Shaping a minibinder against an ester cyclase

The target was an ester cyclase from a Chloroflexota bacterium, or possibly one domain of it: MSHHDNNLVVEKFYAEWKKGNWQGLGALLADNVVDHNPVPNQKPGKQGMIDGLKEFLQAFPDMQISGALMVCEGDKVFDHGVARATHKGTLTGIPASNRPVEFTYTDMYRIENGKIAEVWHVEDFVTVLQQIGAMPAASGAQPPASQPSTPTGRADKGRSQPGAPS

The starting binder had 83 residues: GRPSPAAVRRQERVIARAYDRGIRRIIQNIFSVEPAVAGIEDPALRRRLRRILVAEARRQLRIARRNGDDPELIREIEDFLRQ

The two are predicted to dock like this:
């Protein structure tokens, strides 16, 4: 599979996540998929990732991505951007605050045979926890931006990692 | 009633440890991504992606210095940035 197709795998993965199509999303994950950055208590393998993605979607059903940079080299797809959402569902035991959130994310995927075989992912959930009031405000905390950057048109981020557990 | 000075200091330590735990998770995730970025063959792309990781690590360093109290975490971030 060419690396042009590898970008499409990740774009479809995000689209299936946004739609809540867990069967279609699961078909894009290798049976032996590795999440290098599991949340605490995440079950191993594909099902643990899907469970986390479900929690993330219900917490942030309106998530939008802006300023995203998606690049592909060989079997790797890298994605970096800014996510904006409203905290509308329970996140790691924290009830919906209905507050806006804005956080950076950085992901890398290794694609094998048209499926995601490995995922690395970094989200600034310290900032999310401050924004939703689950962590005491500290000096220099910034409110979410009121004007989004021009979005790239990419699907919202689909991740096995809901907001950072504390 | 107002909390005692000792109760205030306990709360400040609880807050600082929460920041340290959250930042450590983010930094460990960056460290797990970095070798995959270092393996990218195109030098311009590799450098661009590394700059993104460096910018995020610098952001977390500022948060750690301001709100945390774990000097080992700060040294780990500083060591990464010197690479």
């Amino acid at each position: 599979m060419s690396h042009h197709d590898n970008n499409l795998v990740v774009e479809k993965f995000y689209a299936e996540w946004k739609k809540g199509n867990w069967q279609g999303l699961g078909a894009l994950l290798a049976d032996n998929v590795v999440d290098h950055n599991p949340v605490p208590n995440q079950k191993p393998g594909k099902q643990g990732m899907i469970d986390g993605l479900k929690e993330f979607l219900q917490a942030f059903p309106d998530m939008q991505i802006s300023g995203a940079l998606m690049v592909c080299e060989g079997d790797k797809v890298f994605d970096h951007g800014v996510a904006r959402a409203t905290h509308k569902g329970t996140l790691t035991g924290i009830p919906a605050s209905n507050r806006p959130v804005e956080f950076t994310y950085t992901d890398m995927y290794r694609i094998e045979n048209g499926k995601i075989a490995e995922v690395w992912h970094v989200e600034d959930f310290v900032t999310v926890l401050q924004q939703i009031g689950a962590m005491p405000a500290a000096s220099g905390a910034q409110p979410p931006a009121s004007q989004p950057s021009t979005p790239t048109g990419r699907a919202d981020k689909g991740r096995s990692q809901p907001g950072a557990p504390s | 009633g107002r909390p005692s000075p000792a109760a205030v200091r306990r709360q400040e330590r609880v807050i600082a440890r929460a920041y340290d735990r959250g930042i450590r998770r983010i930094i460990q995730n960056i460290f797990s991504v970095e070798p995959a970025v270092a393996g990218i063959e195109d030098p311009a792309l590799r450098r661009r992606l590394r700059r993104i990781l460096v910018a995020e690590a610098r952001r977390q360093l500022r948060i750690a210095r301001r709100n945390g109290d774990d000097p080992e975490l700060i040294r780990e971030i500083e060591d990464f940035l010197r690479q």

Every structure and change in binding that I describe came from computation, and none from measurement.

The site ran from a strand surface carrying the target's V71, F78, H80, W120 and V122, past its acidic D124, to a helix carrying V126, T127 and Q130. The binder laid its first two helices and their connecting loop across it. Substitutions always refer to the binder, and each variant was made from and compared with the best design so far, the incumbent.

Carrying L45R/L49F/R66E, the modelled complex appeared far less stable than the starting one. In the second helix, L45 had rested on the target's V71, and L49 on V71 and F78, while R66 had no steady partner. The variant could not be placed reliably, so there were no new contacts to inspect and no way to apportion blame.

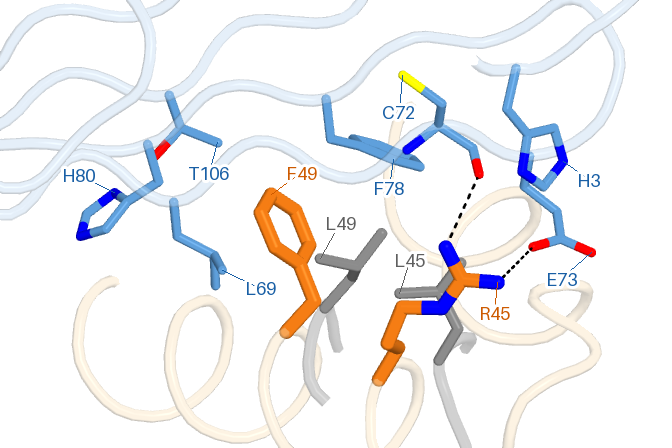
L49F and L45R near the target's L69, E73 and F78, with old side chains gray, new ones orange and target residues blue. Here and below, any dashes link polar atoms that lie close in one sampled model; the text counts only contacts that most of the models share.

The predicted verdict on I63F/E78R was beneficial, and it became the incumbent. I63, in the second helix, had lacked a steady contact, whereas F63 lay against the target's V126, T127 and Q130. Position 78, in the binder's third helix, had no lasting contact with either charge. I inferred that the broad ring reached surface that isoleucine could not, although the two substitutions were never separated.

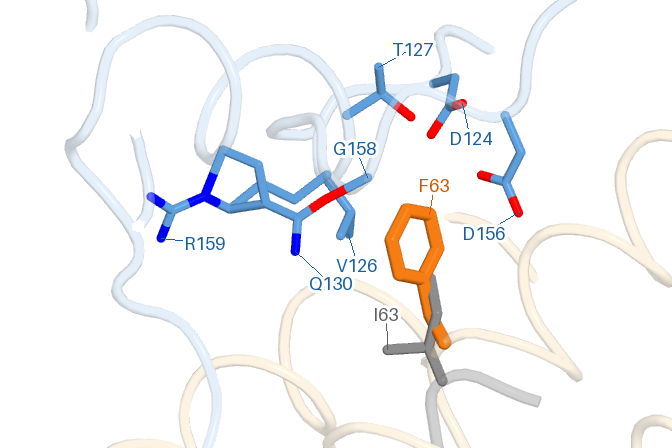
I63F beside the target's V126, T127 and Q130.

The way I read the prediction, I26T/L49F was a gain for binding, and both were carried forward. F49 kept the target's V71 and F78 and added L69 and T106, while the binder's I40 picked up F78. In the first helix, I26 had pressed on the target's D124 and V126, but T26 only grazed that region, and the binder's R25 lost a hydrogen bond to the target backbone. Wider coverage of the strands may have helped, or perhaps removing a hydrophobic group from beside an aspartate.

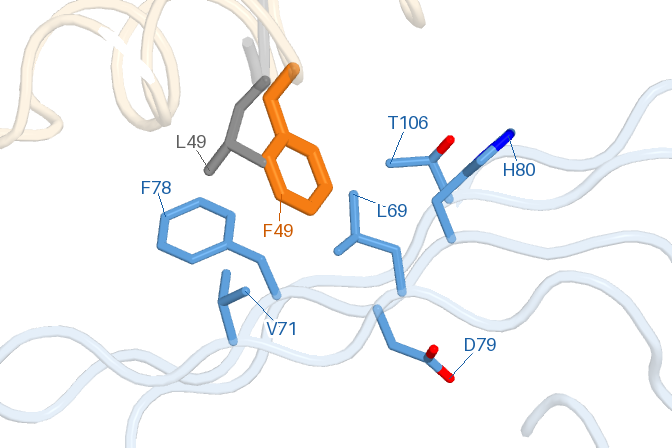
L49F among the target's L69, V71, F78 and T106.

Once R25M/S32Y was in the sequence, predicted affinity was much lower. In the first helix, R25 had leaned on the target's V39, and S32 had hydrogen-bonded to its N37. No dependable pose emerged. Tyrosine holds its hydroxyl much farther out than serine, so it may have been unable to keep that bond, but the loss of arginine could also have mattered.

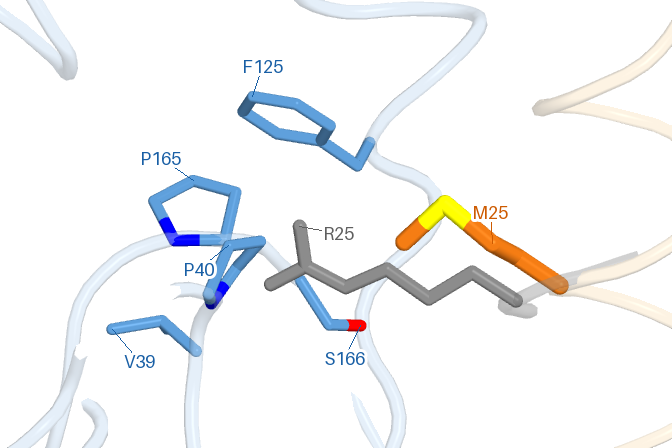
R25M near the target's V39 and P40, with the variant laid onto the earlier design's pose.

Introducing A18V/N67I was predicted to lower binding sharply. A18 in the first helix and N67 in the second had only brushed the target's M135 and A138, respectively, and both replacements packed against those same residues. The contacts did not explain the loss. Side chains branched at the beta carbon suit helices less well than alanine, which was one possible cost of V18.

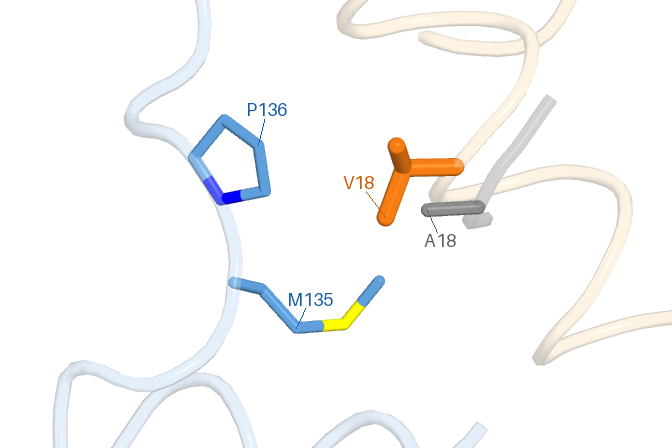
A18V beside the target's M135 and P136.

With N29F/Q60R, the computed complex looked far less stable than the incumbent. N29, in the first helix, had hydrogen-bonded to the target's N37. F29 could not, and lay against T106, W120, H121 and V122. In the second helix, R60 turned a hydrogen bond with the target's D124 into a salt bridge. The pose shifted, and the binder's Y19 lost its packing on the target's Q130 and its bond to the P136 backbone. The new contacts seemed to have cost established ones elsewhere.

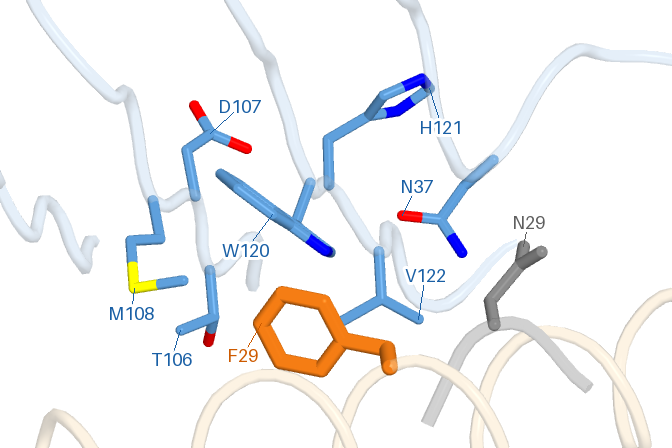
N29F among the target's N37, T106, W120 and V122.

For N29L/R48E, the predicted verdict was strongly detrimental. L29 touched more of the target's strand surface than asparagine had, but again gave up the hydrogen bond to N37. In the second helix, R48 had packed on the target's L69, which E48 scarcely reached. Both hydrophobic replacements at 29 had now fared badly, suggesting that the amide mattered, although each came with another substitution.

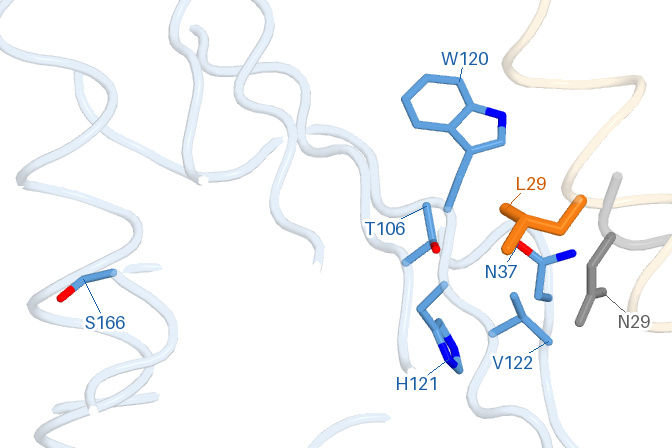
N29L near the target's N37, W120 and V122.

As I read the model, Y19F/L45E/F49M was a large loss for binding. Y19, in the first helix, had nestled against the target's V126, Q130, M135 and P136, hydrogen-bonding to Q130 and the P136 backbone. Phenylalanine lacks the hydroxyl for such bonds. The other substitutions altered the binder's cover over the target's V71 and F78. With no trustworthy pose, any of them could have contributed.

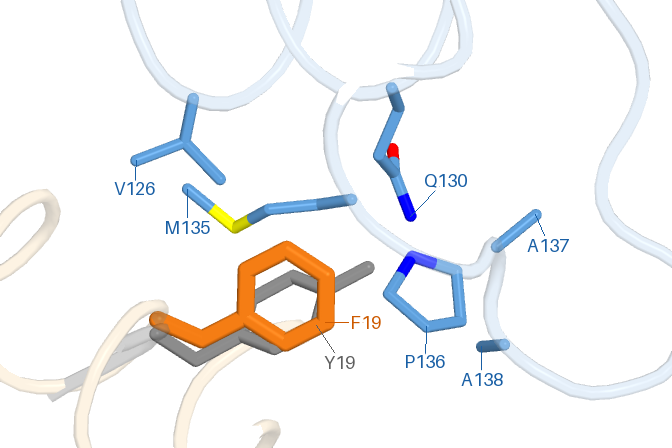
Y19F near the target's Q130 and P136, with the variant laid onto the earlier design's pose.

With Y19F/R59M in place, affinity was expected to be far lower. Besides the tyrosine hydroxyl, this removed the charge with which R59, in the second helix, had formed a salt bridge to the target's D124. Again the binder found no convincing placement. The shared Y19F made me suspect the hydroxyl, but losing the salt bridge could have been costly too.

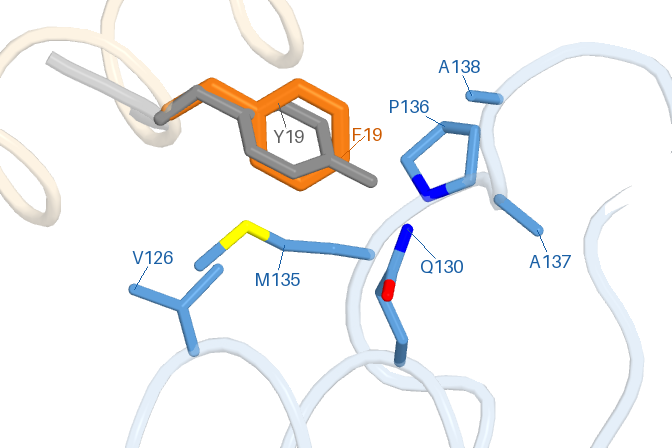
Y19F beside the target's V126, Q130 and M135, with the variant laid onto the earlier design's pose.

Introducing S32E/L53F greatly weakened predicted binding. E32 lost the serine's bond to the target's N37 and merely skimmed W120. In the second helix, F53 packed on the target's T106, which leucine had hardly touched. The binder shifted, separating its I15 from the target's P136 and its Y19 from Q130. Together with S32Y, this suggested that position 32 had little room for a larger side chain.

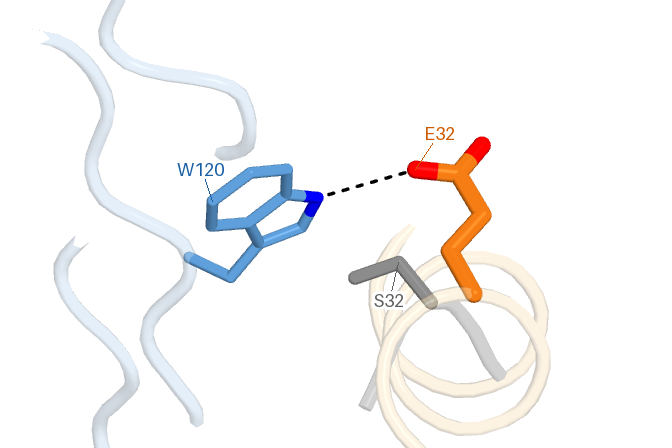
S32E beside the target's W120, with the old binder laid onto the new pose.

Carrying E41K/F49K/E56N, the modelled complex appeared less stable than the incumbent. In the loop, K41 kept the backbone hydrogen bond to the target's E73 and removed a close pairing of like charges. In the second helix, N56 removed another with the target's D124, but lost the bond to T104. K49 retained only the target's F78. I inferred that any electrostatic relief was outweighed by the lost bond, or by placing a charge on a hydrophobic patch.

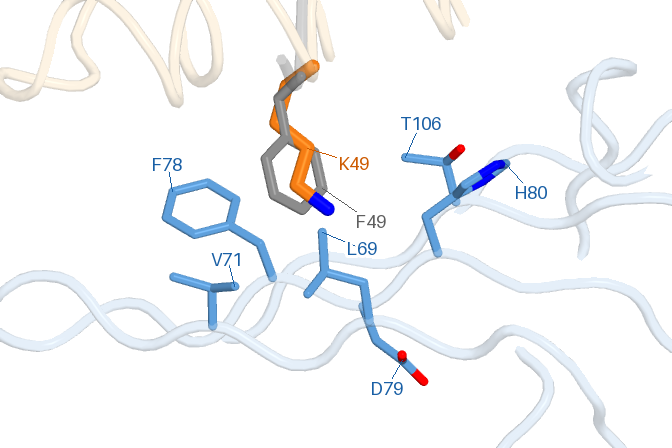
F49K among the target's L69, V71 and F78.

The computed verdict on I23M/I40M was heavily detrimental. In the first helix, M23 packed on the target's V126, which isoleucine had only grazed, and in the loop M40 kept the contact with F78. The binder's R25 gained bonds to the target backbone. However, its I15 moved from the target's P136 to A134, and its Y19 lost hold of Q130, which may have mattered more than the local gains.

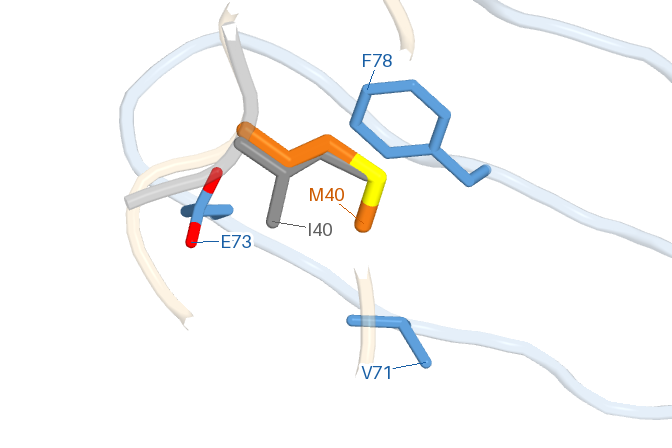
I40M near the target's V71, E73 and F78.

To my eye, the prediction made G22E/T26Q/F49L a gain for binding, and this became the incumbent. G22, in the first helix, had barely met the target's V126, whereas E22 packed on L129. Q26 remained a light contact, and the restored L49 packed only on the target's F78. The wider reach of phenylalanine was evidently dispensable here. Glutamate and glutamine favor helices more than glycine and threonine do, so a steadier first helix was a plausible contributor.

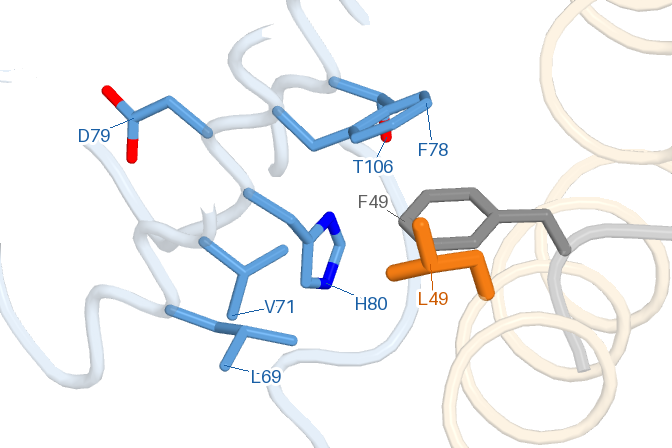
F49L among the target's L69, V71 and F78.

Once L45R/E56Q was in the sequence, predicted affinity was about unchanged, and the incumbent stayed. R45 still lay on the target's V71 and added a salt bridge to E73. Q56 removed the like charge near the target's D124 and moved its hydrogen bond from T104 to T106. Neither apparent improvement yielded a net benefit. Since L45R and L49F had now each been tolerated, the earlier loss with L45R/L49F/R66E may have reflected R66E or the combination.

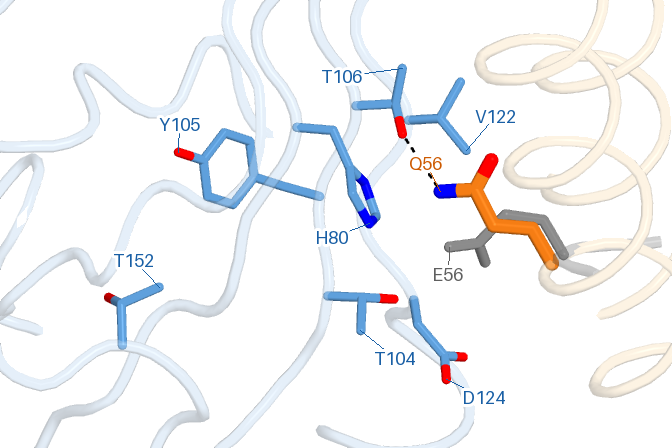
E56Q near the target's T104, T106 and D124.

Introducing E22D/L45I lowered the computed binding. The shorter D22 only brushed the target's L129, where glutamate had packed, while I45 kept the contact with V71. Reduced reach offered one explanation, and the weaker helix preference of both new residues another.

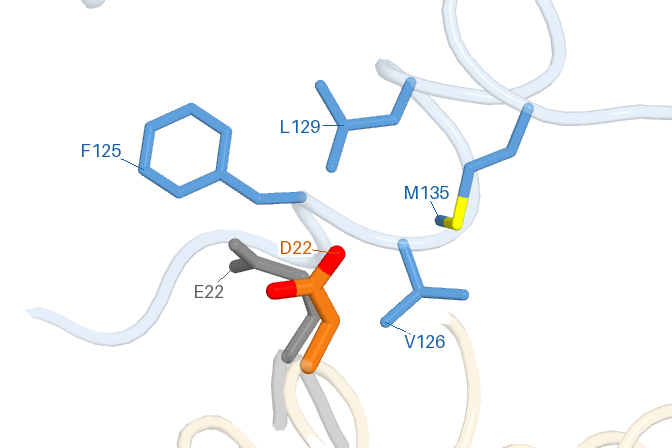
E22D beside the target's V126, L129 and M135.

With I52L/E56Q, the predicted complex seemed less stable than the incumbent. In the second helix, L52 rested on the target's H80 just as isoleucine had. This time Q56 packed on V122 and made no hydrogen bond. The binder's N29 lost the target's V122, and its S32 lost a backbone bond to W120. Because E56Q had also appeared in a neutral variant, I suspected the changed shape at 52, alone or in combination.

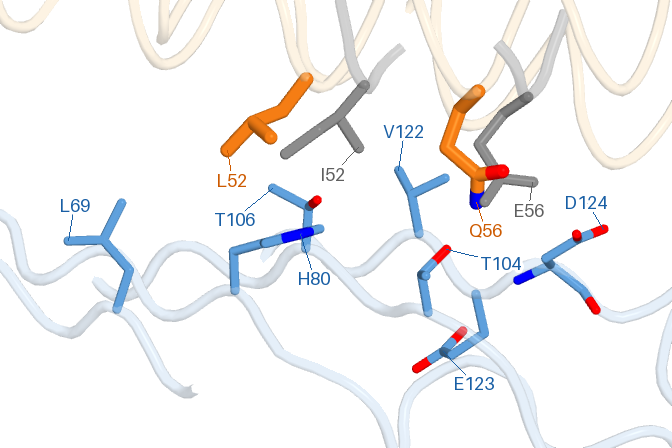
E56Q and I52L near the target's H80, T104 and V122.

The modelled verdict on I15V/L45N/F63Y was essentially inconsequential, and none was kept. V15 still touched the target's P136, and N45 still touched V71. Y63 stayed against V126 and Q130 and added hydrogen bonds to T127 and Q130. Those bonds may only have repaid the cost of taking a hydroxyl out of water, or offset small losses at the other positions.

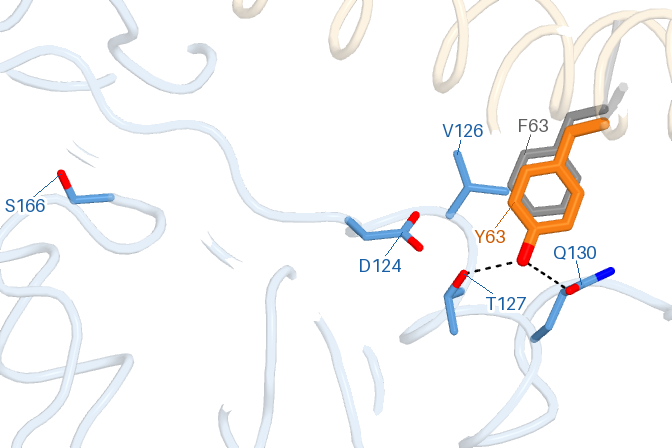
F63Y beside the target's V126, T127 and Q130.

In my reading of the prediction, Y19V/R66Y was a major loss for binding. V19 kept only the target's M135, giving up packing on V126 and Q130 along with the tyrosine's hydrogen bonds. Y66 lay on the target's A138, as arginine had. Added packing by the binder's I30 and F63 apparently could not compensate, consistent with Y19 being an anchor.

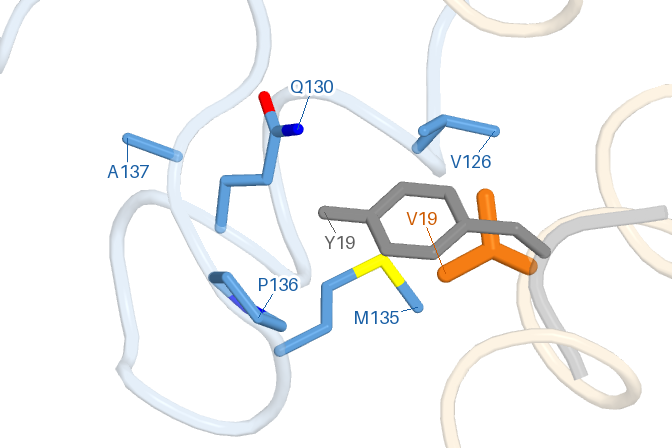
Y19V among the target's V126, Q130, M135 and P136.

The best design overall came from the G22E/T26Q/F49L variant: GRPSPAAVRRQERVIARAYDREIRRQIQNIFSVEPAVAGIEDPALRRRLRRILVAEARRQLRFARRNGDDPELIREIRDFLRQ

It differed from the start by G22E/I26Q/I63F/E78R, had a confidently modelled interface, and was predicted to bind far better.

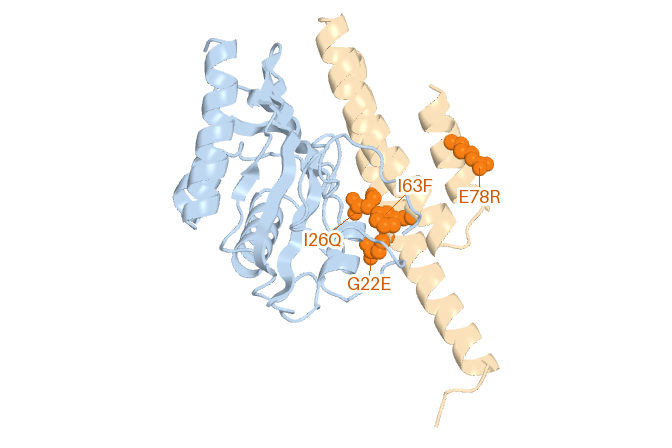
The whole final complex, with the target pale blue, the binder pale orange and side chains that differ from the start as orange spheres.

So what did this target want? With the caution that substitutions always came in groups, the predictions favored aromatic residues against its V126 to Q130 helix: tyrosine at binder position 19, bonding to the target's Q130 and P136 backbone, and phenylalanine or tyrosine at 63. They favored small polar side chains, N29 and S32, facing the target's N37, and the binder's R59 and Q60 facing its D124. Over the target's F78 and H80, they favored leucine or phenylalanine at binder position 49 and isoleucine at 52. Glutamate at 22 and glutamine at 26 suited the first helix, while position 45 accepted arginine or asparagine in some combinations.

The predictions argued against replacing Y19, enlarging 29 or 32, and putting lysine at 49. Extra packing, an added salt bridge or the removal of a like charge did not reliably help, and every variant that loosened the binder's Y19 from the target's Q130 was predicted to bind far worse.